# Side-Chain Replacements in a Minibinder for a DinB Family Protein

The target was a DinB family protein from a Cytophagales bacterium.

Target sequence: MEELVNEIQNHTEELIEELNSIEDFIYFAKPSPEQWSIAEIVAHLYISDSLMNKVLTGNVEIANRDPNEKTHILKATFLNFDASYKALEILVPKPGVTKTNEEMIAKLSAIRAEFLKIIWAKDSDLLCLDFTHPNLGQMTRRELGYLMLYHSIRHYDQIKVTKAAVC

Starting binder sequence: QSIKEELKEVIEELMKKSGNSNDYLFLLVLAEDQDDDEDLEEVFEQLEDLVEDDEHISDDDKEFARSARRRFRRRR

In silico complex, binder last:
């Protein structure tokens, strides 16, 4: 558990550092009409993190398995950077992006601080019932922590690619 | 009671009846994130689309969702 918390903290610091370096013009620029701006990627991350927090504090039961069983599959799935980013966008409505980079950094920092507080305070081996991954099924709090981490790492790569494309 | 809170209650009620809680949970989070009543129209639209395709939701509950959207439009 300490390892997961440290990885989330370290990754989030790198992500925020990258976001802080991005001027507003670049932040809102779309590489094409069909590709997300950095602002849209960040909005997607925030909504995804918010959903995870609601799931972590929702209905749970004792897992009838190893509570880490799915972490290696999650890592392999999200860290395969050859897969198209478009395949990961099916669950996000097209945002009317009006919030500034600074506002979203504050919101993202706050939601992830709450996420870590939940992971520390609650039994991480319990199965969360409110979210069912289409291919992997229900996951423990610990596995949702790794899902959030790897999903964020993949979108961090997307942010860097997008920045290069619009500069 | 605000329009946002009414929308959240409608989503929560429908989520209890659906066999697929993921999509309703997403809409609930999306509704919570909206600062402006105008942005809530898109959430109502997505909810209505979701409910119409959900075979676990009765025709009466589909009308409940449509009615909520009509009340929202009248208050806007």
């Amino acid at each position: 558990m300490e390892e997961l918390v440290n990885e989330i903290q370290n990754h989030t610091e790198e992500l925020i550092e990258e976001l802080n370096s991005i001027e507003d013009f670049i932040y809102f620029a779309k590489p094409s009409p069909e590709q997300w701006s950095i602002a849209e990627i960040v909005a997607h991350l925030y909504i995804s993190d918010s959903l995870m927090n609601k799931v972590l504090t929702g209905n749970v039961e004792i897992a009838n398995r190893d509570p880490n069983e799915k972490t290696h599959i999650l890592k392999a799935t999200f860290l395969n950077f050859d897969a198209s980013y478009k395949a990961l966008e099916i669950l996000v409505p097209k945002p009317g992006v009006t919030k500034t980079n600074e506002e979203m950094i504050a919101k993202l920092s706050a939601i992830r601080a709450e996420f870590l507080k939940i992971i520390w305070a609650k039994d991480s081996d319990l199965l969360c019932l409110d979210f069912t991954h289409p291919n992997l099924g229900q996951m423990t709090r610990r596995e949702l922590g790794y899902l959030m981490l790897y999903h964020s790492i993949r979108h961090y790569d997307q942010i860097k690619v997008t920045k290069a494309a619009v500069c | 009671q605000s329009i946002k809170e009414e929308l959240k209650e409608v989503i929560e009620e429908l989520m209890k009846k659906s066999g697929n809680s993921n999509d309703y949970l997403f809409l609930l989070v999306l509704a919570e994130d909206q600062d402006d009543d105008e942005d809530l129209e898109e959430v109502f639209e997505q909810l209505e689309d979701l409910v119409e395709d959900d075979e676990h939701i009765s025709d009466d509950d589909k009308e409940f969702a449509r009615s909520a959207r009509r009340r929202f439009r009248r208050r806007r």

All structures and outcomes described here were computed rather than measured, and may not reflect real binding.

## Q34A

The Q34A mutant's affinity for the target was estimated to be higher than that of the starting design. Binder position 34 lay in a loop just beyond helix 2, and neither glutamine nor alanine made steady contact with the target. The binder's Glu32 even lost its salt bridge to target Lys54, so the contacts did not explain the gain. This mutant became the running best.

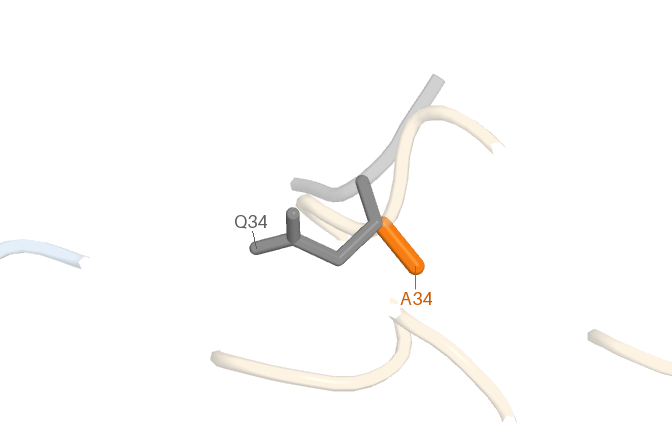
Q34A, with the old side chain in gray and the new in orange; target residues, blue in the close-ups, are here too distant to be drawn. Dashes in these pictures mark polar contacts in a single prediction; the text goes by what most predictions agree on, which may be fewer bonds.

## D33K/D39L

Following D33K/D39L, the modelled complex showed severely impaired binding. In binder helix 2, Asp33 had touched target Ile47 and paired with Lys107; in helix 3, Asp39 had paired with target Lys94. The mutant could not be placed reliably on the target and was discarded. Removing two acids and adding a positive charge near these lysines was a plausible cause, although the replacements were not tested separately.

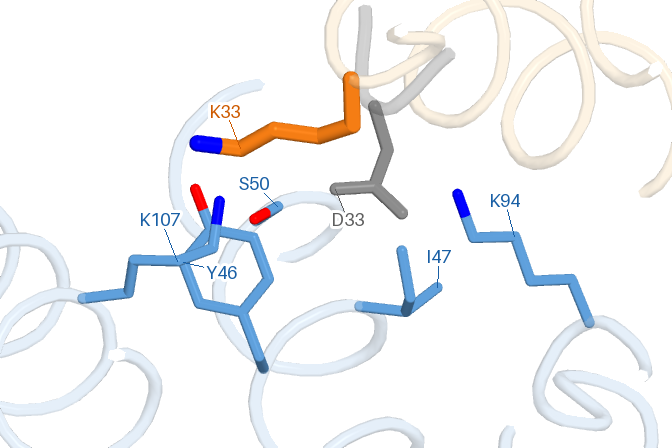
D33K laid onto the earlier design's pose, with target Tyr46, Ile47, Ser50, Lys94 and Lys107.

## F26M

Taken on its own, F26M appeared roughly binding-neutral in the prediction. Phe26, in binder helix 2, had rested against target Ile47 and Leu91. Methionine kept only the Ile47 contact, while the binder's Leu30 also came to touch Ile47. A flexible hydrophobic chain could apparently stand in for the ring, but with no advantage, and Phe26 stayed.

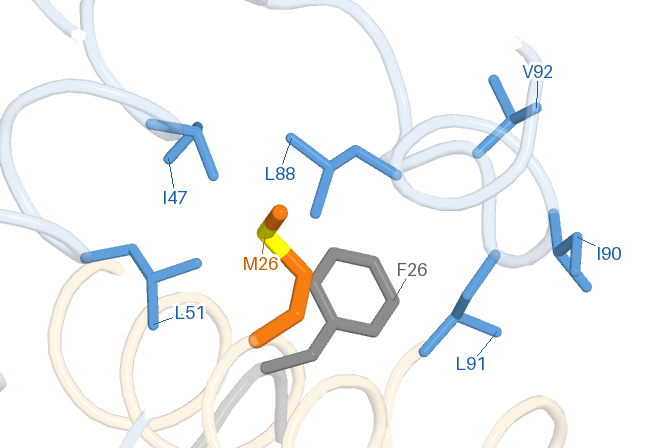
F26M beside target Ile47, Leu51, Leu88, Ile90, Leu91 and Val92.

## N22F/F26R

The predicted consequence of N22F/F26R was strengthened binding. Asn22, in binder helix 2, had touched target Phe131 and hydrogen-bonded to the backbone of Thr132. Phenylalanine gave up that bond but reached both Leu51 and Phe131, nonpolar partners suited to an aromatic ring. Arg26 kept the contact with Leu91 and lost that with Ile47.

Elsewhere, binder Glu32 regained its salt bridge to target Lys54, binder Asp33 formed one with Lys99, and binder Ser21 traded its hydrogen bond to the Asp130 backbone for simple contact. Neither replacement could be credited alone, and both entered the running best.

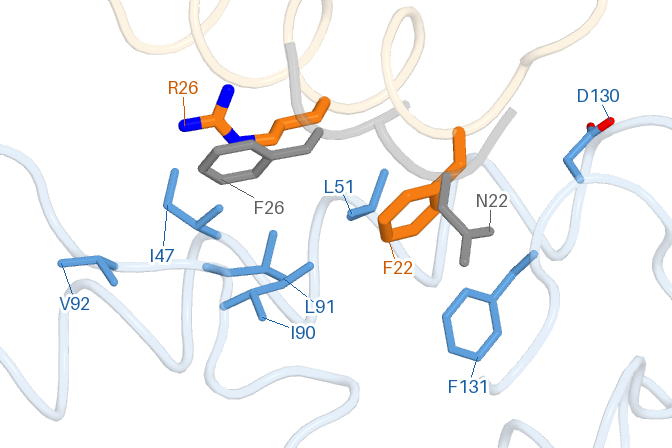
N22F/F26R among target Ile47, Leu51, Ile90, Leu91, Val92, Asp130 and Phe131.

## F22T/D33E

What F22T/D33E produced in the model was essentially unaltered binding. Binder Thr22 lost target Leu51, kept Phe131, touched Leu91 and hydrogen-bonded to the Asp130 backbone. The longer acid at binder position 33 retained the salt bridge to Lys107 but not to Lys99, lay against Tyr46 and Ile47, and hydrogen-bonded to Tyr46. Gains and losses may have cancelled, and the running best was unchanged.

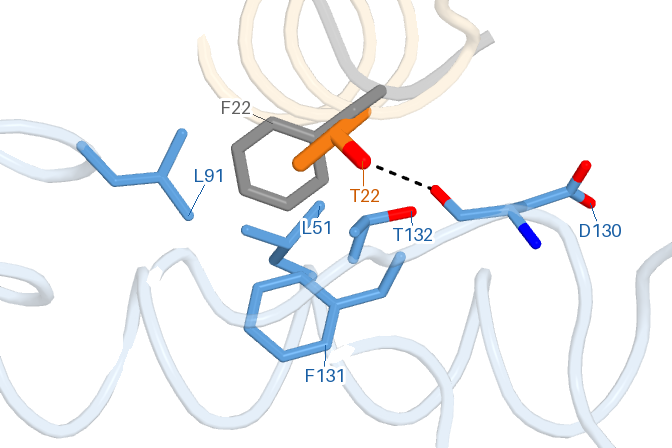
F22T with target Leu51, Leu91, Asp130, Phe131 and Thr132.

## R26E

The computed outcome of R26E was a large loss of binding to the target. The binder's Arg26 had leaned on target Leu91, whereas the glutamate mutant had no well-defined bound position. Arginine can lay its long aliphatic stem on a nonpolar surface and keep its charge in solvent. Glutamate may have brought a carboxylate too near that surface, and it also added to an already acidic binder. Arg26 was retained.

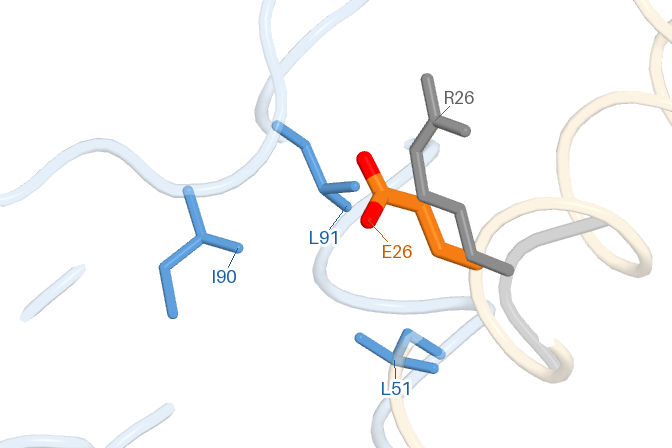
R26E near target Leu51, Ile90 and Leu91.

## R26V/D33N

The R26V/D33N mutant's affinity was estimated to be far lower than that of the running best. Binder Val26 touched target Leu51 in place of Leu91. Binder Asn33 lay against Ile47 but, being neutral, could not keep the aspartate's salt bridges to Lys99 and Lys107. Either change could have been responsible, and neither was kept.

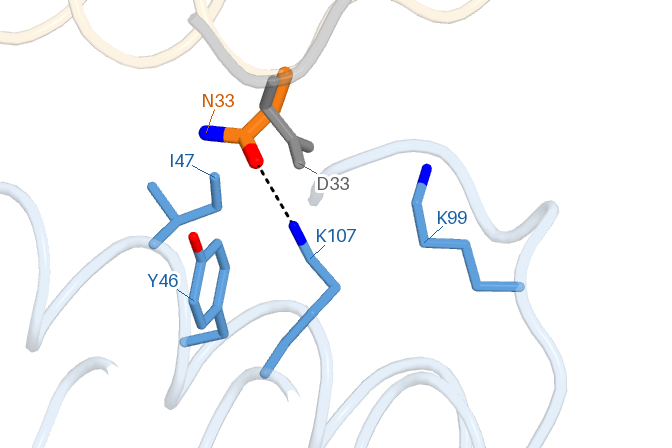
D33N with target Tyr46, Ile47, Lys99 and Lys107.

## V29L

Following V29L, the complex was predicted to show greatly impaired binding. Val29, in binder helix 2, had nestled against Ile47, Ser50, Leu51 and Lys54 on a target helix. With leucine, no dependable arrangement of the complex emerged. Since both side chains are hydrophobic, the likely problem was room: the longer one may have held the helices apart. Val29 remained.

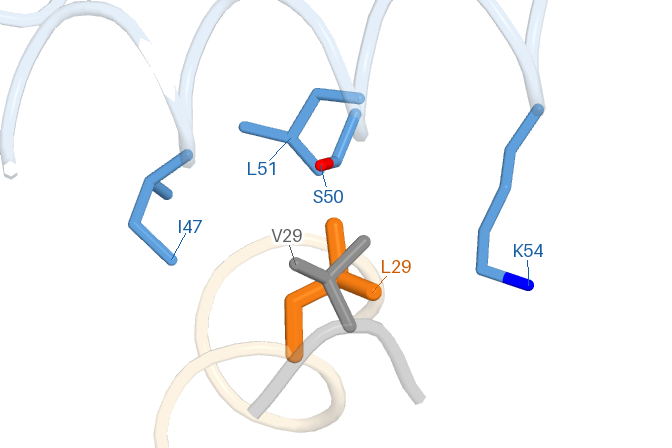
V29L facing target Ile47, Ser50, Leu51 and Lys54.

## D33W/D35R

Taken together, D33W/D35R appeared in the model to disfavor binding strongly. The binder's Asp33 had paired with target Lys99 and Lys107, and Asp35, in the following loop, with Lys99. The mutant's placement was uncertain, and it was set aside. Arginine may have been repelled by Lys99, or tryptophan may have been too bulky; the pair did not show whether an aromatic residue could suit position 33.

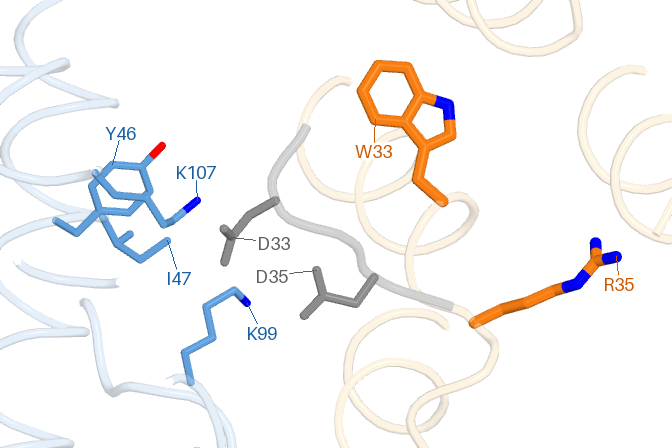
D33W/D35R laid onto the earlier design's pose, with target Tyr46, Ile47, Lys99 and Lys107.

## D33Y

The expected consequence of D33Y was strengthened binding. Binder position 33 surrendered its salt bridges to target Lys99 and Lys107. In exchange, the tyrosine lay against Tyr46, Ile47, Lys99 and Met104, and its backbone hydrogen-bonded to Lys99. A negative charge was therefore dispensable here, probably because the ring covered nonpolar surface that aspartate had left unused. Tyr33 was carried forward.

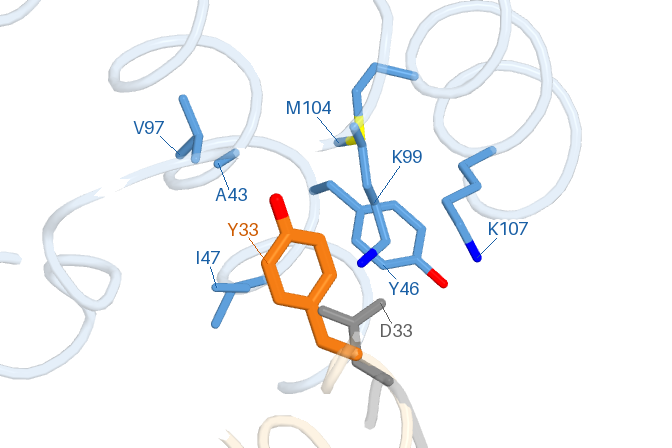
D33Y among target Ala43, Tyr46, Ile47, Val97, Lys99, Met104 and Lys107.

## S21R/V29A/R76Q

What S21R/V29A/R76Q produced, by prediction, was tighter binding. In binder helix 2, Ser21 had merely touched target Asp130, whereas arginine formed a salt bridge with it and also reached Asn59. Binder Ala29 kept Ser50 and Leu51 while releasing Ile47 and Lys54. The binder's C-terminal residue 76 had no steady target contact before or after.

The binder's Glu32 also gained a hydrogen bond to target Ser50, its Tyr33 reached Ala43, and its Glu42 took over from Asp39 as partner to Lys94. The new charge pair and a closer fit at position 29 were both plausible contributors, but neither was isolated. All three replacements joined the running best.

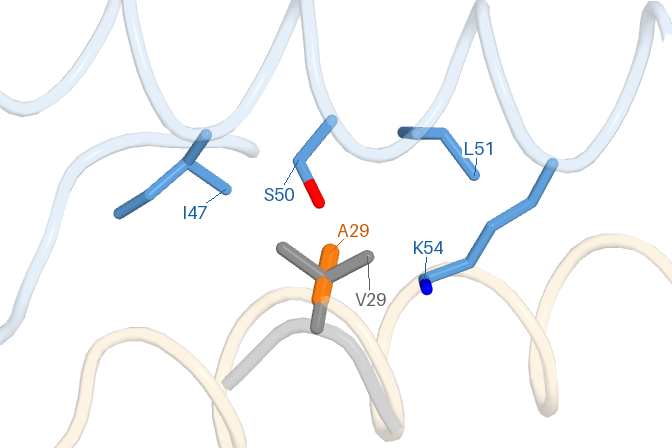
V29A facing target Ile47, Ser50, Leu51 and Lys54.

## R26A

The modelled outcome of R26A was a large loss of binding. The binder's Arg26 had by then been resting on target Ile90 and Leu91, while alanine only grazed Leu51 and Leu91. Binder Arg21 also lost touch with target Asn59. In this setting a methyl group apparently failed to make up for the longer chain, and the mutant was dropped.

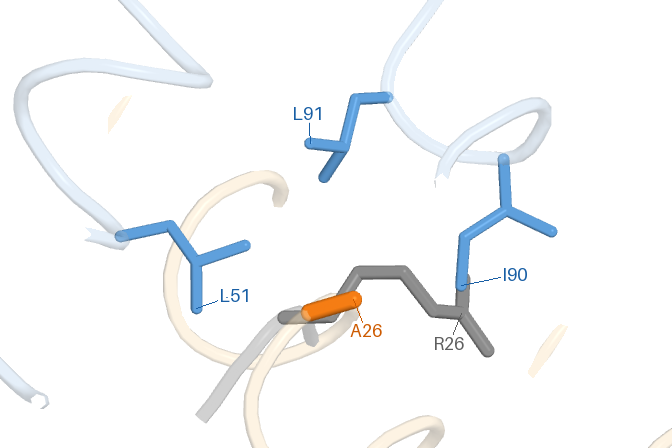
R26A near target Leu51, Ile90 and Leu91.

## R26A/A34T

The R26A/A34T mutant's affinity was estimated to be higher than that of the running best. Binder Ala26 again gave up target Ile90 and Leu91, but this time settled against Leu51. In the binder loop, Ala34 had brushed target Lys99, and threonine made no steady contact. Binder Arg21, Leu30 and Glu32 lost their links to target Asn59, Ile47 and Ser50, respectively.

Only Thr34 distinguished this mutant from the preceding one, yet the contacts offered little explanation for the reversal. An indirect effect on the loop was possible, as was variability in the prediction. Both replacements were carried forward.

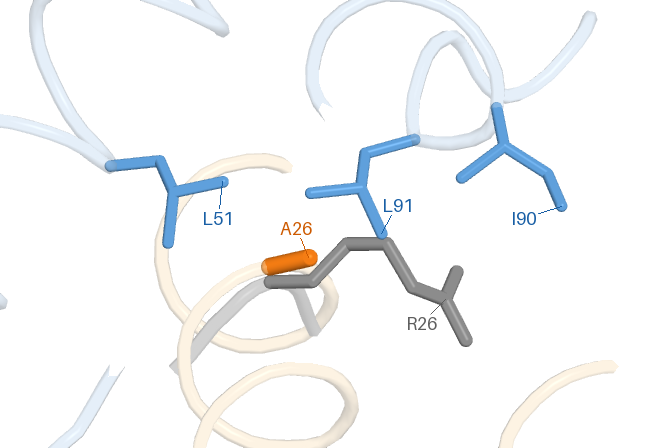
R26A, from the R26A/A34T mutant, with target Leu51, Ile90 and Leu91.

## E32D/R75S

Following E32D/R75S, the computed complex showed impaired binding. Aspartate at position 32 of binder helix 2 kept the glutamate's salt bridge to target Lys54, and position 75, in binder helix 4, had no steady target contact in either form. The shorter acid may have paired less comfortably, but the contacts did not establish a cause. Neither replacement was adopted.

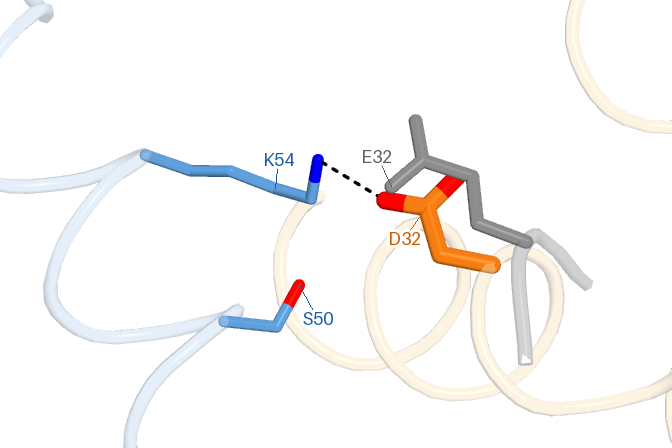
E32D beside target Ser50 and Lys54.

## A29Q/E32W/D35Q

Taken as a set, A29Q/E32W/D35Q was predicted to disfavor binding heavily. Binder Ala29 had fitted against target Ser50 and Leu51, Glu32 had paired with Lys54, and Asp35 had paired with Lys99, though close to the like-charged Glu103. The model found no convincing way to dock the mutant, which was discarded. Crowding at position 29 would have echoed V29L, but the loss of both acids could have mattered as much.

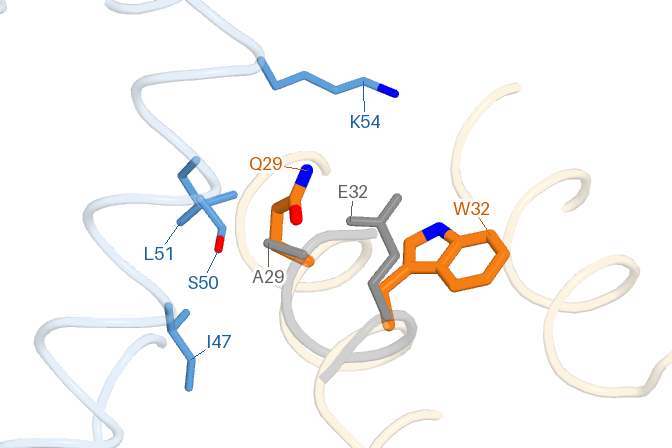
A29Q/E32W with target Ile47, Ser50, Leu51 and Lys54.

## A29G/E32D

The predicted consequence of A29G/E32D was greatly weakened binding. Binder Gly29 lost alanine's seat on target Ser50 and Leu51, only skimming Ile47 and Ser50. Binder Asp32 lost the salt bridge to Lys54 and made only faint contact with Tyr46 and Ser50. The binder's Phe22 and Ala26 also parted from target Val55 and Leu51, respectively. Glycine offers no side chain and tends to destabilize helices, which may have compounded the shorter reach of aspartate. The running best stood.

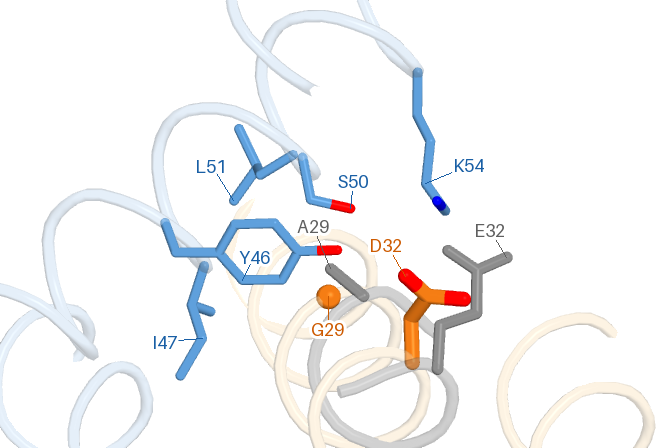
A29G/E32D with target Tyr46, Ile47, Ser50, Leu51 and Lys54.

## L28A

What L28A produced in the calculation was weaker binding. Leu28, in binder helix 2, had lain against target Lys54, and alanine still touched it. Binder Tyr33 and Asp39 gained contacts with target Pro93 and Pro95, respectively, without offsetting the loss. Leucine probably covered the lysine's aliphatic stem more fully, and it was retained.

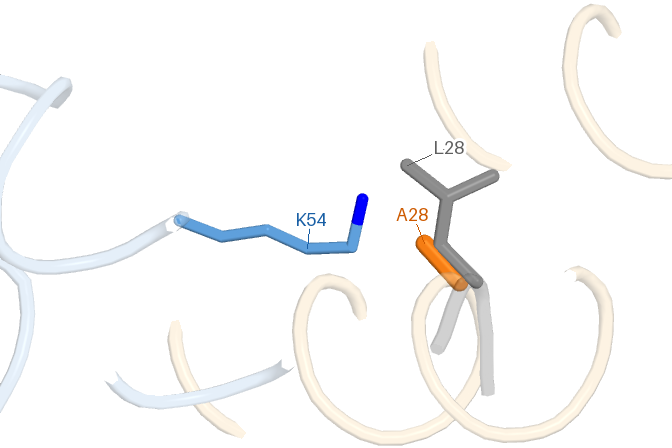
L28A beside target Lys54.

## The best design and the target's preferences

The best design overall came from the R26A/A34T step and differed from the start by S21R/N22F/F26A/V29A/D33Y/Q34T/R76Q. It was predicted to bind far better than the starting design, with a confidently modelled interface.

Final binder sequence: QSIKEELKEVIEELMKKSGNRFDYLALLALAEYTDDDEDLEEVFEQLEDLVEDDEHISDDDKEFARSARRRFRRRQ

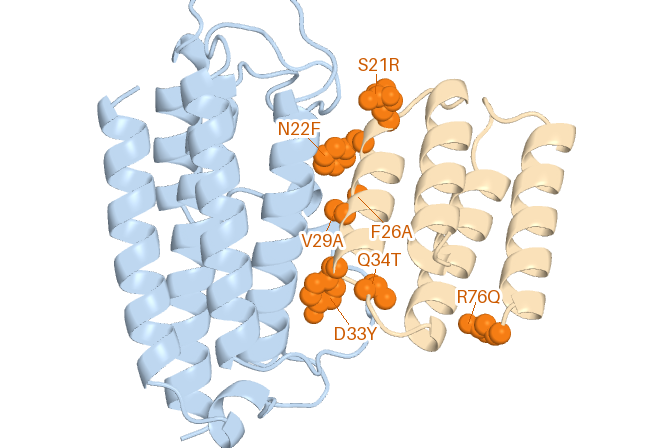
The whole final complex, with the target in pale blue, the binder in pale orange and the side chains that differ from the start as orange spheres.

The predictions favored an interface carried by binder helix 2, with a small residue between two aromatic ones. Tyr33 covered target Ala43, Tyr46, Ile47, Lys99 and Met104, and was beneficial as a single replacement. Phe22 met target Leu51, Val55, Asp130 and Phe131, although threonine was tolerated there alongside D33E. Between them, binder position 29 suited alanine or valine against target Ser50 and Leu51.

Around this core, the favored designs flanked target Lys54 with leucines at binder positions 25 and 28 and paired it with Glu32. They also matched binder Arg21 to target Asp130 and binder Asp35 to target Lys99, though these charge pairs were never tested singly. Binder position 26 depended on context: phenylalanine, methionine and arginine were each accommodated, but alanine only in company with Thr34.

The predictions argued most directly against glutamate at binder position 26, leucine at 29 and trimming Leu28 to alanine. With less certainty, because the replacements came in groups, they also disfavored glycine or glutamine at 29, shortening or removing the acid at 32, and placing positive charge at 33 or 35, near the target's lysines.